# Mutating a minibinder against archaeal ribonuclease P protein component 1

How does a small helical protein grip a surface that mixes long charged side chains, exposed backbone and nonpolar patches? Each polar group it buries gives up water and needs a new partner, while each nonpolar patch calls for a matching shape. That was the problem posed by this site on archaeal ribonuclease P protein component 1, a subunit of the enzyme that trims precursor tRNAs.

The target sequence: MKRRDFMKQEFIGLNVEVIGSAHPGYRDISGIVVDETRNTLTIEVNGREKMIPKPGNDFQFTFQGKKIAIKGDEIRHRPEDRIKKCR

The starting binder, 73 residues long: SEEEEEALLARVIEIAKKELEKLYKAGEEDQDIYNVVLRIFVKYFDPDDDSFAGYATRFLPAMPKALEKLKNQ

In silico complex, binder last:
Amino acid sequence: MKRRDFMKQEFIGLNVEVIGSAHPGYRDISGIVVDETRNTLTIEVNGREKMIPKPGNDFQFTFQGKKIAIKGDEIRHRPEDRIKKCR
Amino acid sequence: SEEEEEALLARVIEIAKKELEKLYKAGEEDQDIYNVVLRIFVKYFDPDDDSFAGYATRFLPAMPKALEKLKNQ
């Protein structure tokens, strides 16, 4: 899958890992995306929800068996707006 | 107004620092502390707003700084 096509996908329900962070409290968090806003992802980790800011964090999503690395600064849009801007 | 939002940000930072201190003394892990204090921040600043990132750039660094200060006491 092309990275451009992946960025058009809704992220809710995908496995995600924080693979890099400017903030030490976010490193190595992984789970399932349960919500998304313009500036945050909320993931479920062991039955608990953790909100992660998109700025300053790098994410690795698992989609259709493939791992896709995305910088949080590249996805600072609401899901509906992301589709319009990913050409 | 911008003045009201800047005053609100300063107040929210202080609220979050107090909660951070409480959580640290209770033995909470850093990840859980950062999760709680970010959730405090989003009660006051809408994560869907264009202005969120600008206020977050002042809020988010304050939390590791405050935590490191507590760890060095």

All structures and binding outcomes here were predicted, and none was measured. Each design made one mutation in the incumbent, the best binder so far, and was compared with it.

## D49G

We began in the binder's loop between helices 2 and 3, where the backbone of D49 hydrogen-bonded to target N39. Predicted binding under D49G was severely impaired, and the variant could not be placed reliably. Glycine can make the same backbone bond, so its flexibility may have unsettled the loop.

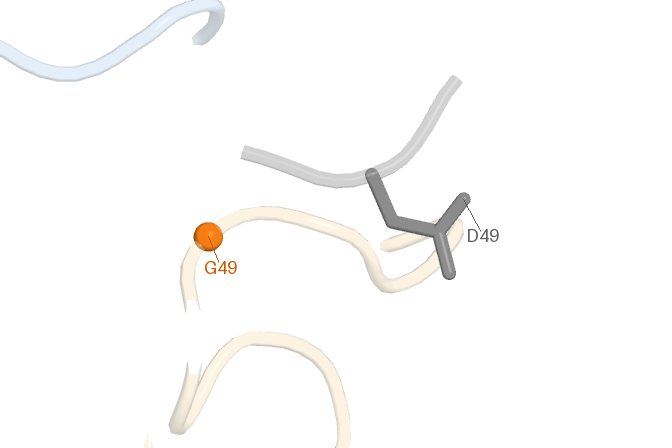
D49G laid onto the earlier design's pose, with old side chains gray, new ones orange and target residues blue in close-ups, though none lay near enough to draw here. Each close-up shows one of several predicted models, with close polar atoms joined by dashes; only those that persist from model to model count as bonds in the text.

## V42W

On binder helix 2, V42 rested against target M51. Once the binder acquired V42W, the complex was predicted to be far less stable. No dependable arrangement emerged, perhaps because the indole needed much more room than valine had occupied.

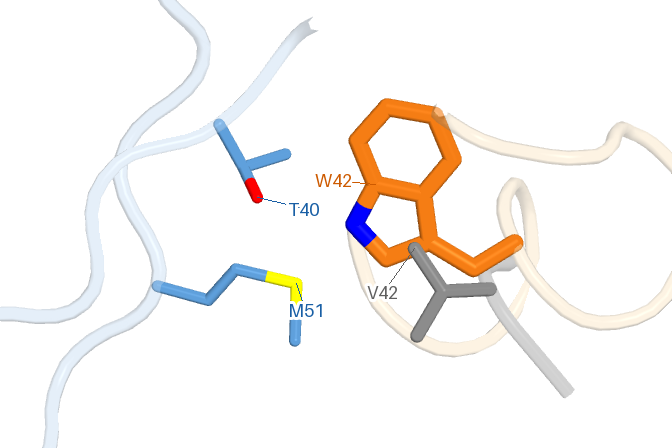
V42W beside target T40 and M51.

## Q31T

Earlier on that helix, binder Q31 lay against target I29 and hydrogen-bonded to target K50. In silico, the Q31T variant's affinity was on par with the incumbent's, and we kept glutamine. Threonine retained the bond to K50 without the I29 contact, suggesting that a shorter polar group could suffice.

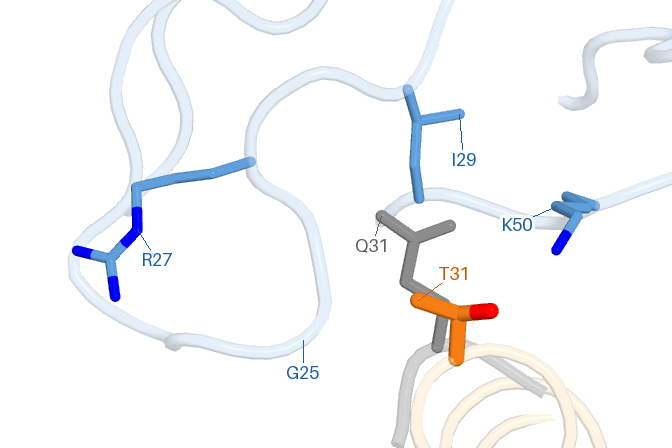
Q31T with target G25, R27, I29 and K50.

## V42L

Next, binder V42, the neighbor of target M51, became leucine. With V42L in place, predicted binding fell sharply, leaving no trustworthy pose. Even one extra carbon, with different branching, was poorly tolerated. Together with tryptophan, this pointed to a snug space suited to compact valine.

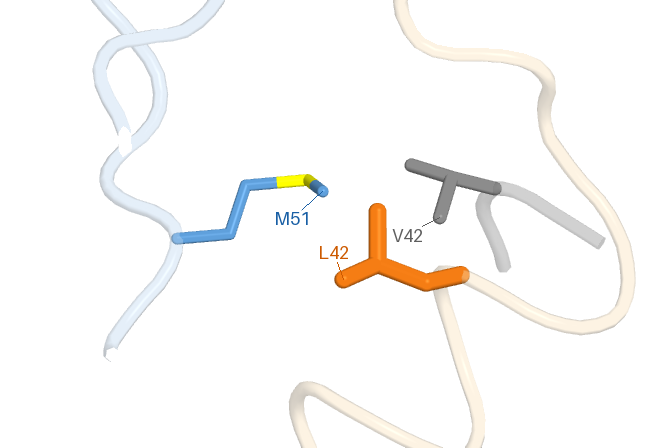
V42L next to target M51.

## R39F

Binder R39, also on helix 2, only grazed target T42, E49 and M51. Our calculations indicated that R39F disfavored complex formation. The variant's placement was uncertain, but a rigid, nonpolar ring may have suited the surroundings of acidic E49 less well than a flexible cation did.

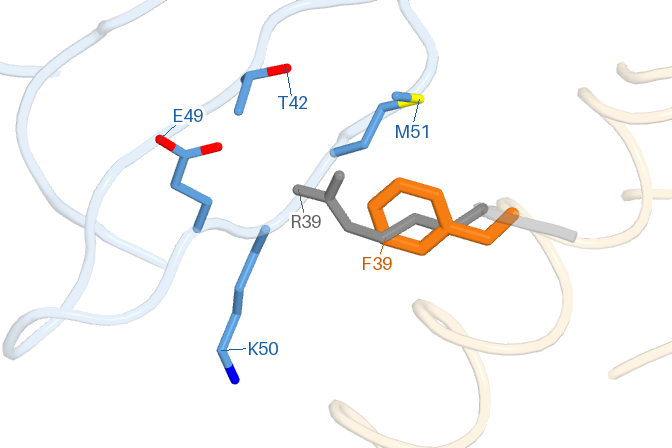
R39F among target T42, E49, K50 and M51.

## D50E

In the binder's loop, D50 formed a salt bridge with target R38. Predicted binding under D50E was improved, and this design became the incumbent. Glutamate carried the same charge one methylene farther out, yet it merely brushed target R38 and R76, without the salt bridge. The contacts did not explain the gain.

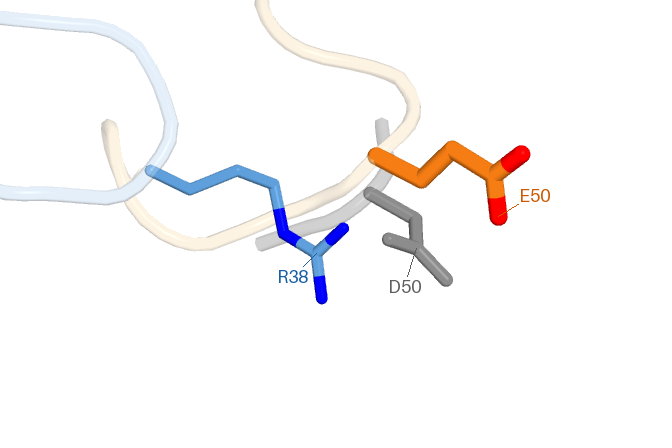
D50E alongside target R38.

## L38E

Binder L38 on helix 2 nestled against target M51 and P53. When the binder acquired L38E, the modelled complex became much less stable and had no convincing geometry. The likely cost was stripping water from a carboxylate against nonpolar side chains that offered nothing in return.

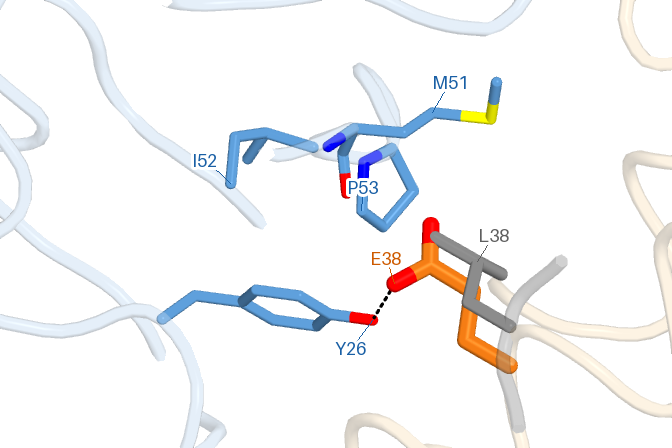
L38E with target Y26, M51, I52 and P53.

## P64Q

On binder helix 3, P64 sat against target H23 and P24. In silico, the P64Q variant's affinity improved greatly over the incumbent's, so the mutation was carried forward with D50E.

Glutamine kept the P24 contact and hydrogen-bonded to H23, which a proline side chain cannot do. Binder L60 lost its backbone bond to H23, but helix 2 gained contacts: binder Q31 bonded to the backbone of target R27, binder D32 formed a salt bridge with target K50, and binder Y34 met target Y26. Both the new amide and the removal of proline from a helix may have helped the whole binder settle.

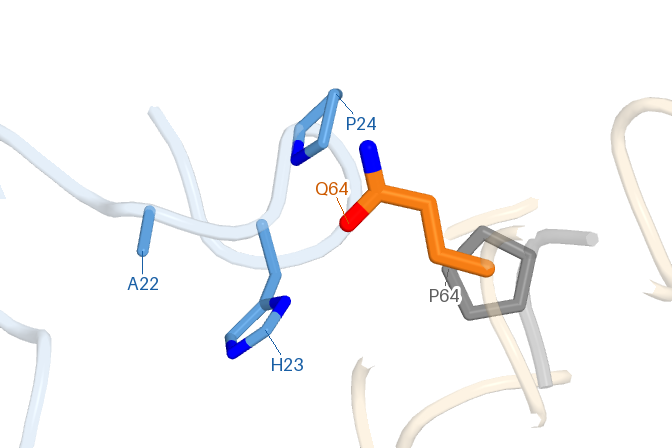
P64Q near target A22, H23 and P24.

## N35L

Binder N35 on helix 2 hydrogen-bonded to the backbone of target E49 and M51 and leaned on target K50. With N35L in place, computed binding fell steeply. Leucine still touched K50, but the backbone bonds vanished, as did binder D32's salt bridge, while binder Y34 exchanged target H23 and Y26 for P24. The amide had probably held the helix in register along the target strand.

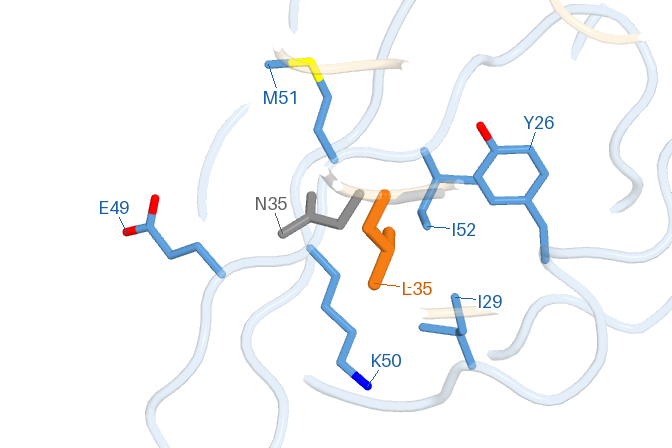
N35L amid target Y26, I29, E49, K50, M51 and I52.

## Q64F

The binder's new Q64 bonded to target H23 and touched P24. Our calculations indicated that Q64F strongly disfavored complex formation. The ring lay against target H23 and Y26 with no hydrogen bond, and distant binder Q31 lost its hold on target R27, I29 and K50. Glutamine's advantage therefore seemed to involve more than the absence of proline.

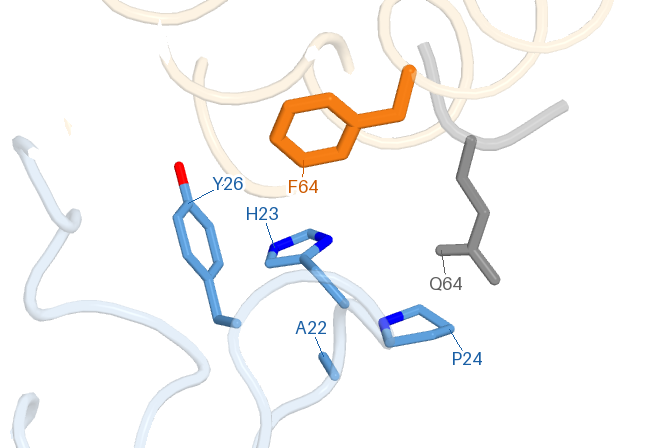
Q64F with target A22, H23, P24 and Y26.

## L60W

One turn away on helix 3, binder L60 fitted against target H23, Y26 and P53. With the binder carrying L60W, the complex was expected to be far less stable. No reliable bound structure was found, plausibly because the large ring crowded this patch.

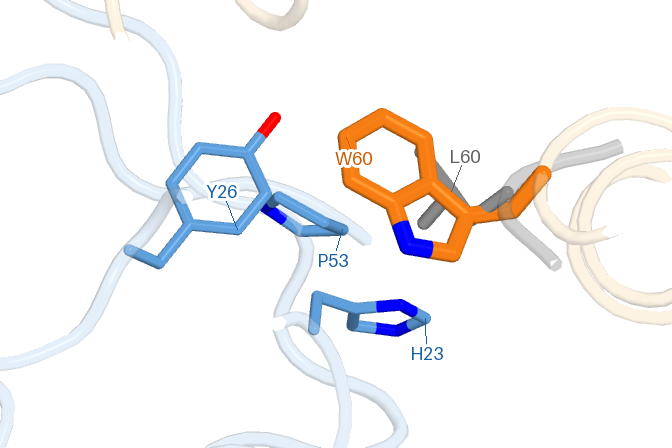
L60W beside target H23, Y26 and P53.

## D32M

Back on helix 2, binder D32 paired its charge with target K50. Predicted binding under D32M was preserved, and the incumbent stayed. Methionine found no lasting partner, and binder E50 lost a backbone bond to target R76. The salt bridge apparently added little, as often happens when water competes for both charges.

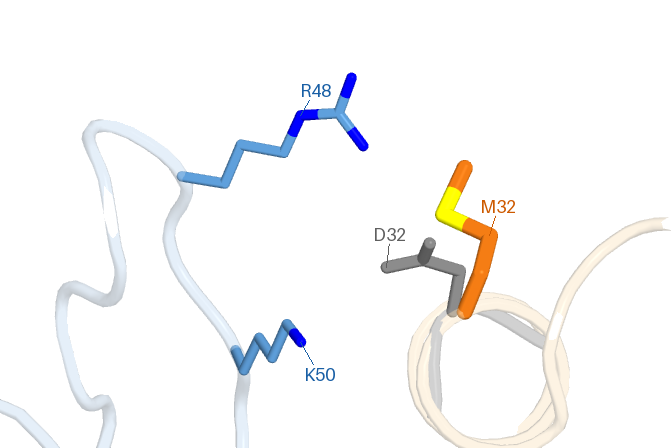
D32M near target R48 and K50.

## L8A

Binder L8, on helix 1, had no persistent contact with the target. In silico, the L8A variant's affinity roughly matched the incumbent's, and leucine was retained. Alanine also stayed clear of the target, which probably explained the indifference.

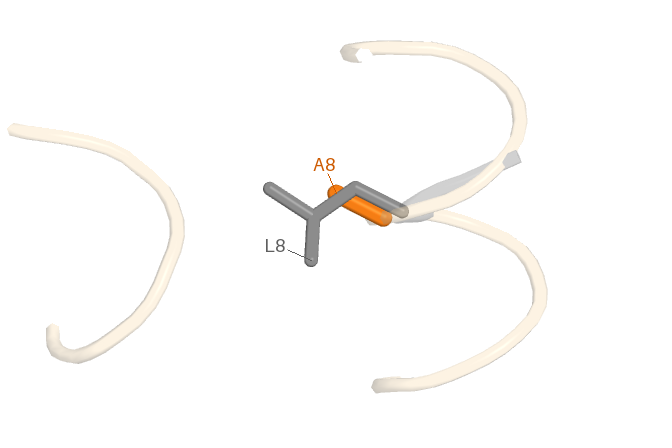
L8A, with no target residue close enough to draw.

## Y34T

Binder Y34 on helix 2 covered target H23, G25 and Y26. With Y34T in place, predicted binding stayed about level, and the mutation was not adopted. Threonine reached the same residues, although binder L38 lost touch with target I52, and binder L60 with target P53. The aromatic ring appeared dispensable.

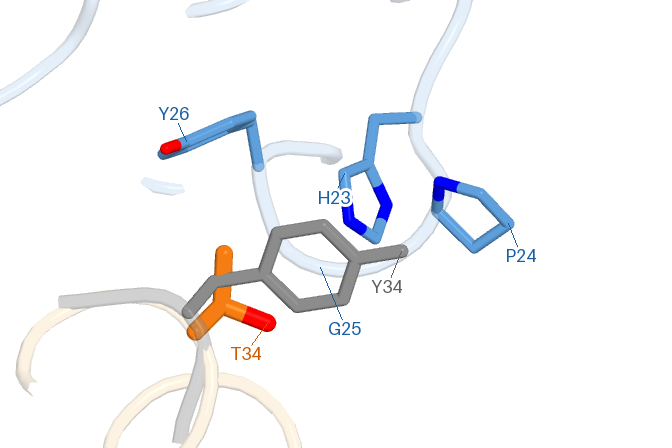
Y34T with target H23, P24, G25 and Y26.

## D48G

In the binder's loop, D48 touched target T37 and R78 and hydrogen-bonded with target R38 through both backbone and side chain. Our calculations indicated that D48G disfavored complex formation. Glycine only skimmed target R38 and N39, suggesting that the side chain had helped seat the loop.

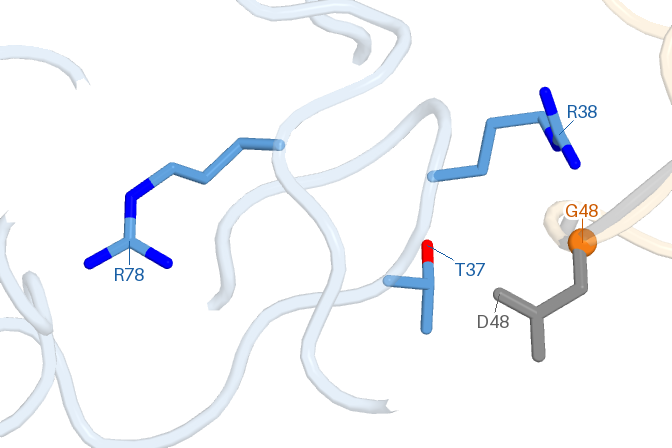
D48G near target T37, R38 and R78.

## D48W

The next design put tryptophan in place of binder D48, against the same target T37, R38 and R78. Modelled binding under D48W was preserved, leaving the incumbent unchanged. The indole spread over target E36, T37 and R38, the backbone bond to R38 survived, and binder P47 gained a backbone bond to T37. Broader packing may have compensated for the missing carboxylate.

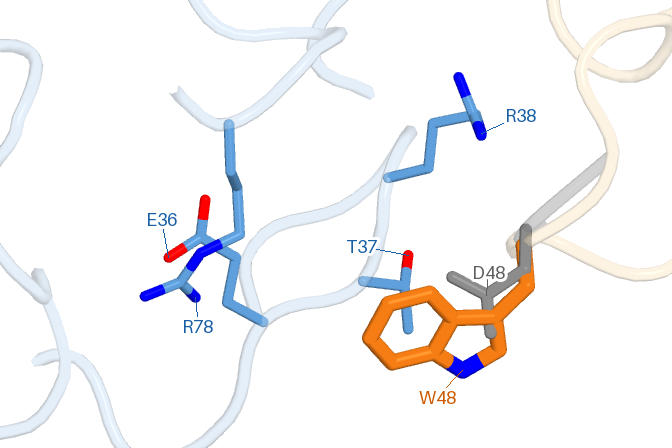
D48W with target E36, T37, R38 and R78.

## L60H

We returned to binder L60 and its packing against target H23, Y26 and P53. Once the binder acquired L60H, the complex was predicted to be much less stable, with no well-defined pose. Histidine is smaller than tryptophan, so bulk alone was unlikely to explain both results. The patch seemed to prefer a branched aliphatic group to either flat ring.

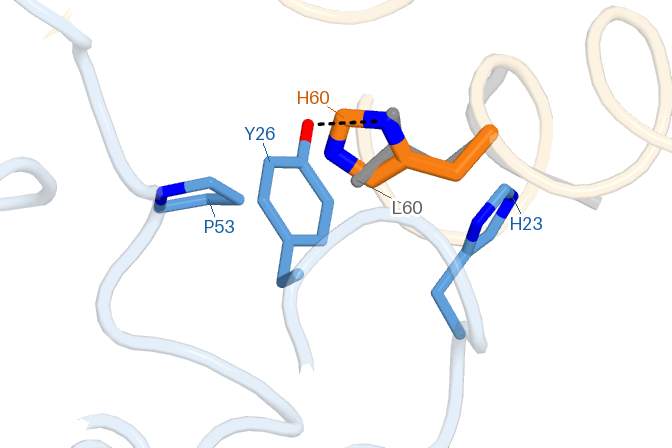
L60H beside target H23, Y26 and P53.

## D48A

Alanine then replaced binder D48, the loop residue contacting target T37, R38 and R78. In silico, the D48A variant's affinity declined sharply relative to the incumbent's. Only the backbone bond to R38 remained. Aspartate and tryptophan both reached T37, whereas glycine and alanine did not, so reach may have mattered more than charge. Why alanine cost more than glycine was unclear from the contacts.

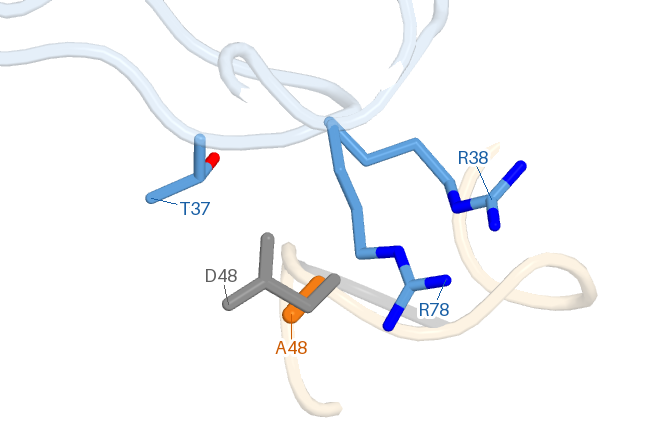
D48A alongside target T37, R38 and R78.

## The design with D50E and P64Q

The best design overall carried D50E and P64Q, and its predicted binding was far better than that of the starting binder, with a confidently modelled interface.

Its sequence: SEEEEEALLARVIEIAKKELEKLYKAGEEDQDIYNVVLRIFVKYFDPDDESFAGYATRFLPAMQKALEKLKNQ

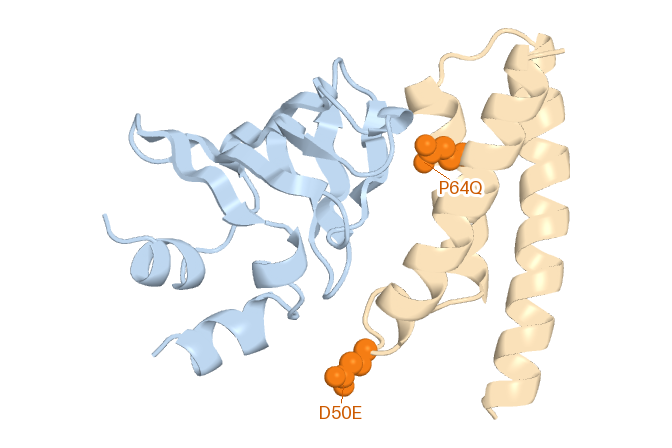
The whole final complex, with the target pale blue, the binder pale orange and the side chains changed by D50E and P64Q as orange spheres.

So what did this target want? Along binder helix 2, the predictions favored an amide at N35 to bond with the backbone of target E49 and M51, a nonpolar L38 over target M51, I52 and P53, and a compact V42 against M51. They also preferred arginine to phenylalanine at binder position 39. On helix 3, they favored aliphatic L60 against target H23, Y26 and P53, with Q64 offering a hydrogen bond to H23.

In the binder's loop, which ran along target T37 to N39, the predictions favored a side chain at 48 able to reach the target, aspartate over glycine at 49, and glutamate over aspartate at 50. Binder positions 8, 31, 32 and 34 each tolerated the one substitution tried.

The changes to avoid in the binder, by these predictions, were extra bulk at 42, a negative charge at 38, aromatic rings at 60, nonpolar replacements for the amides at 35 and 64, glycine at 48 or 49, and alanine at 48.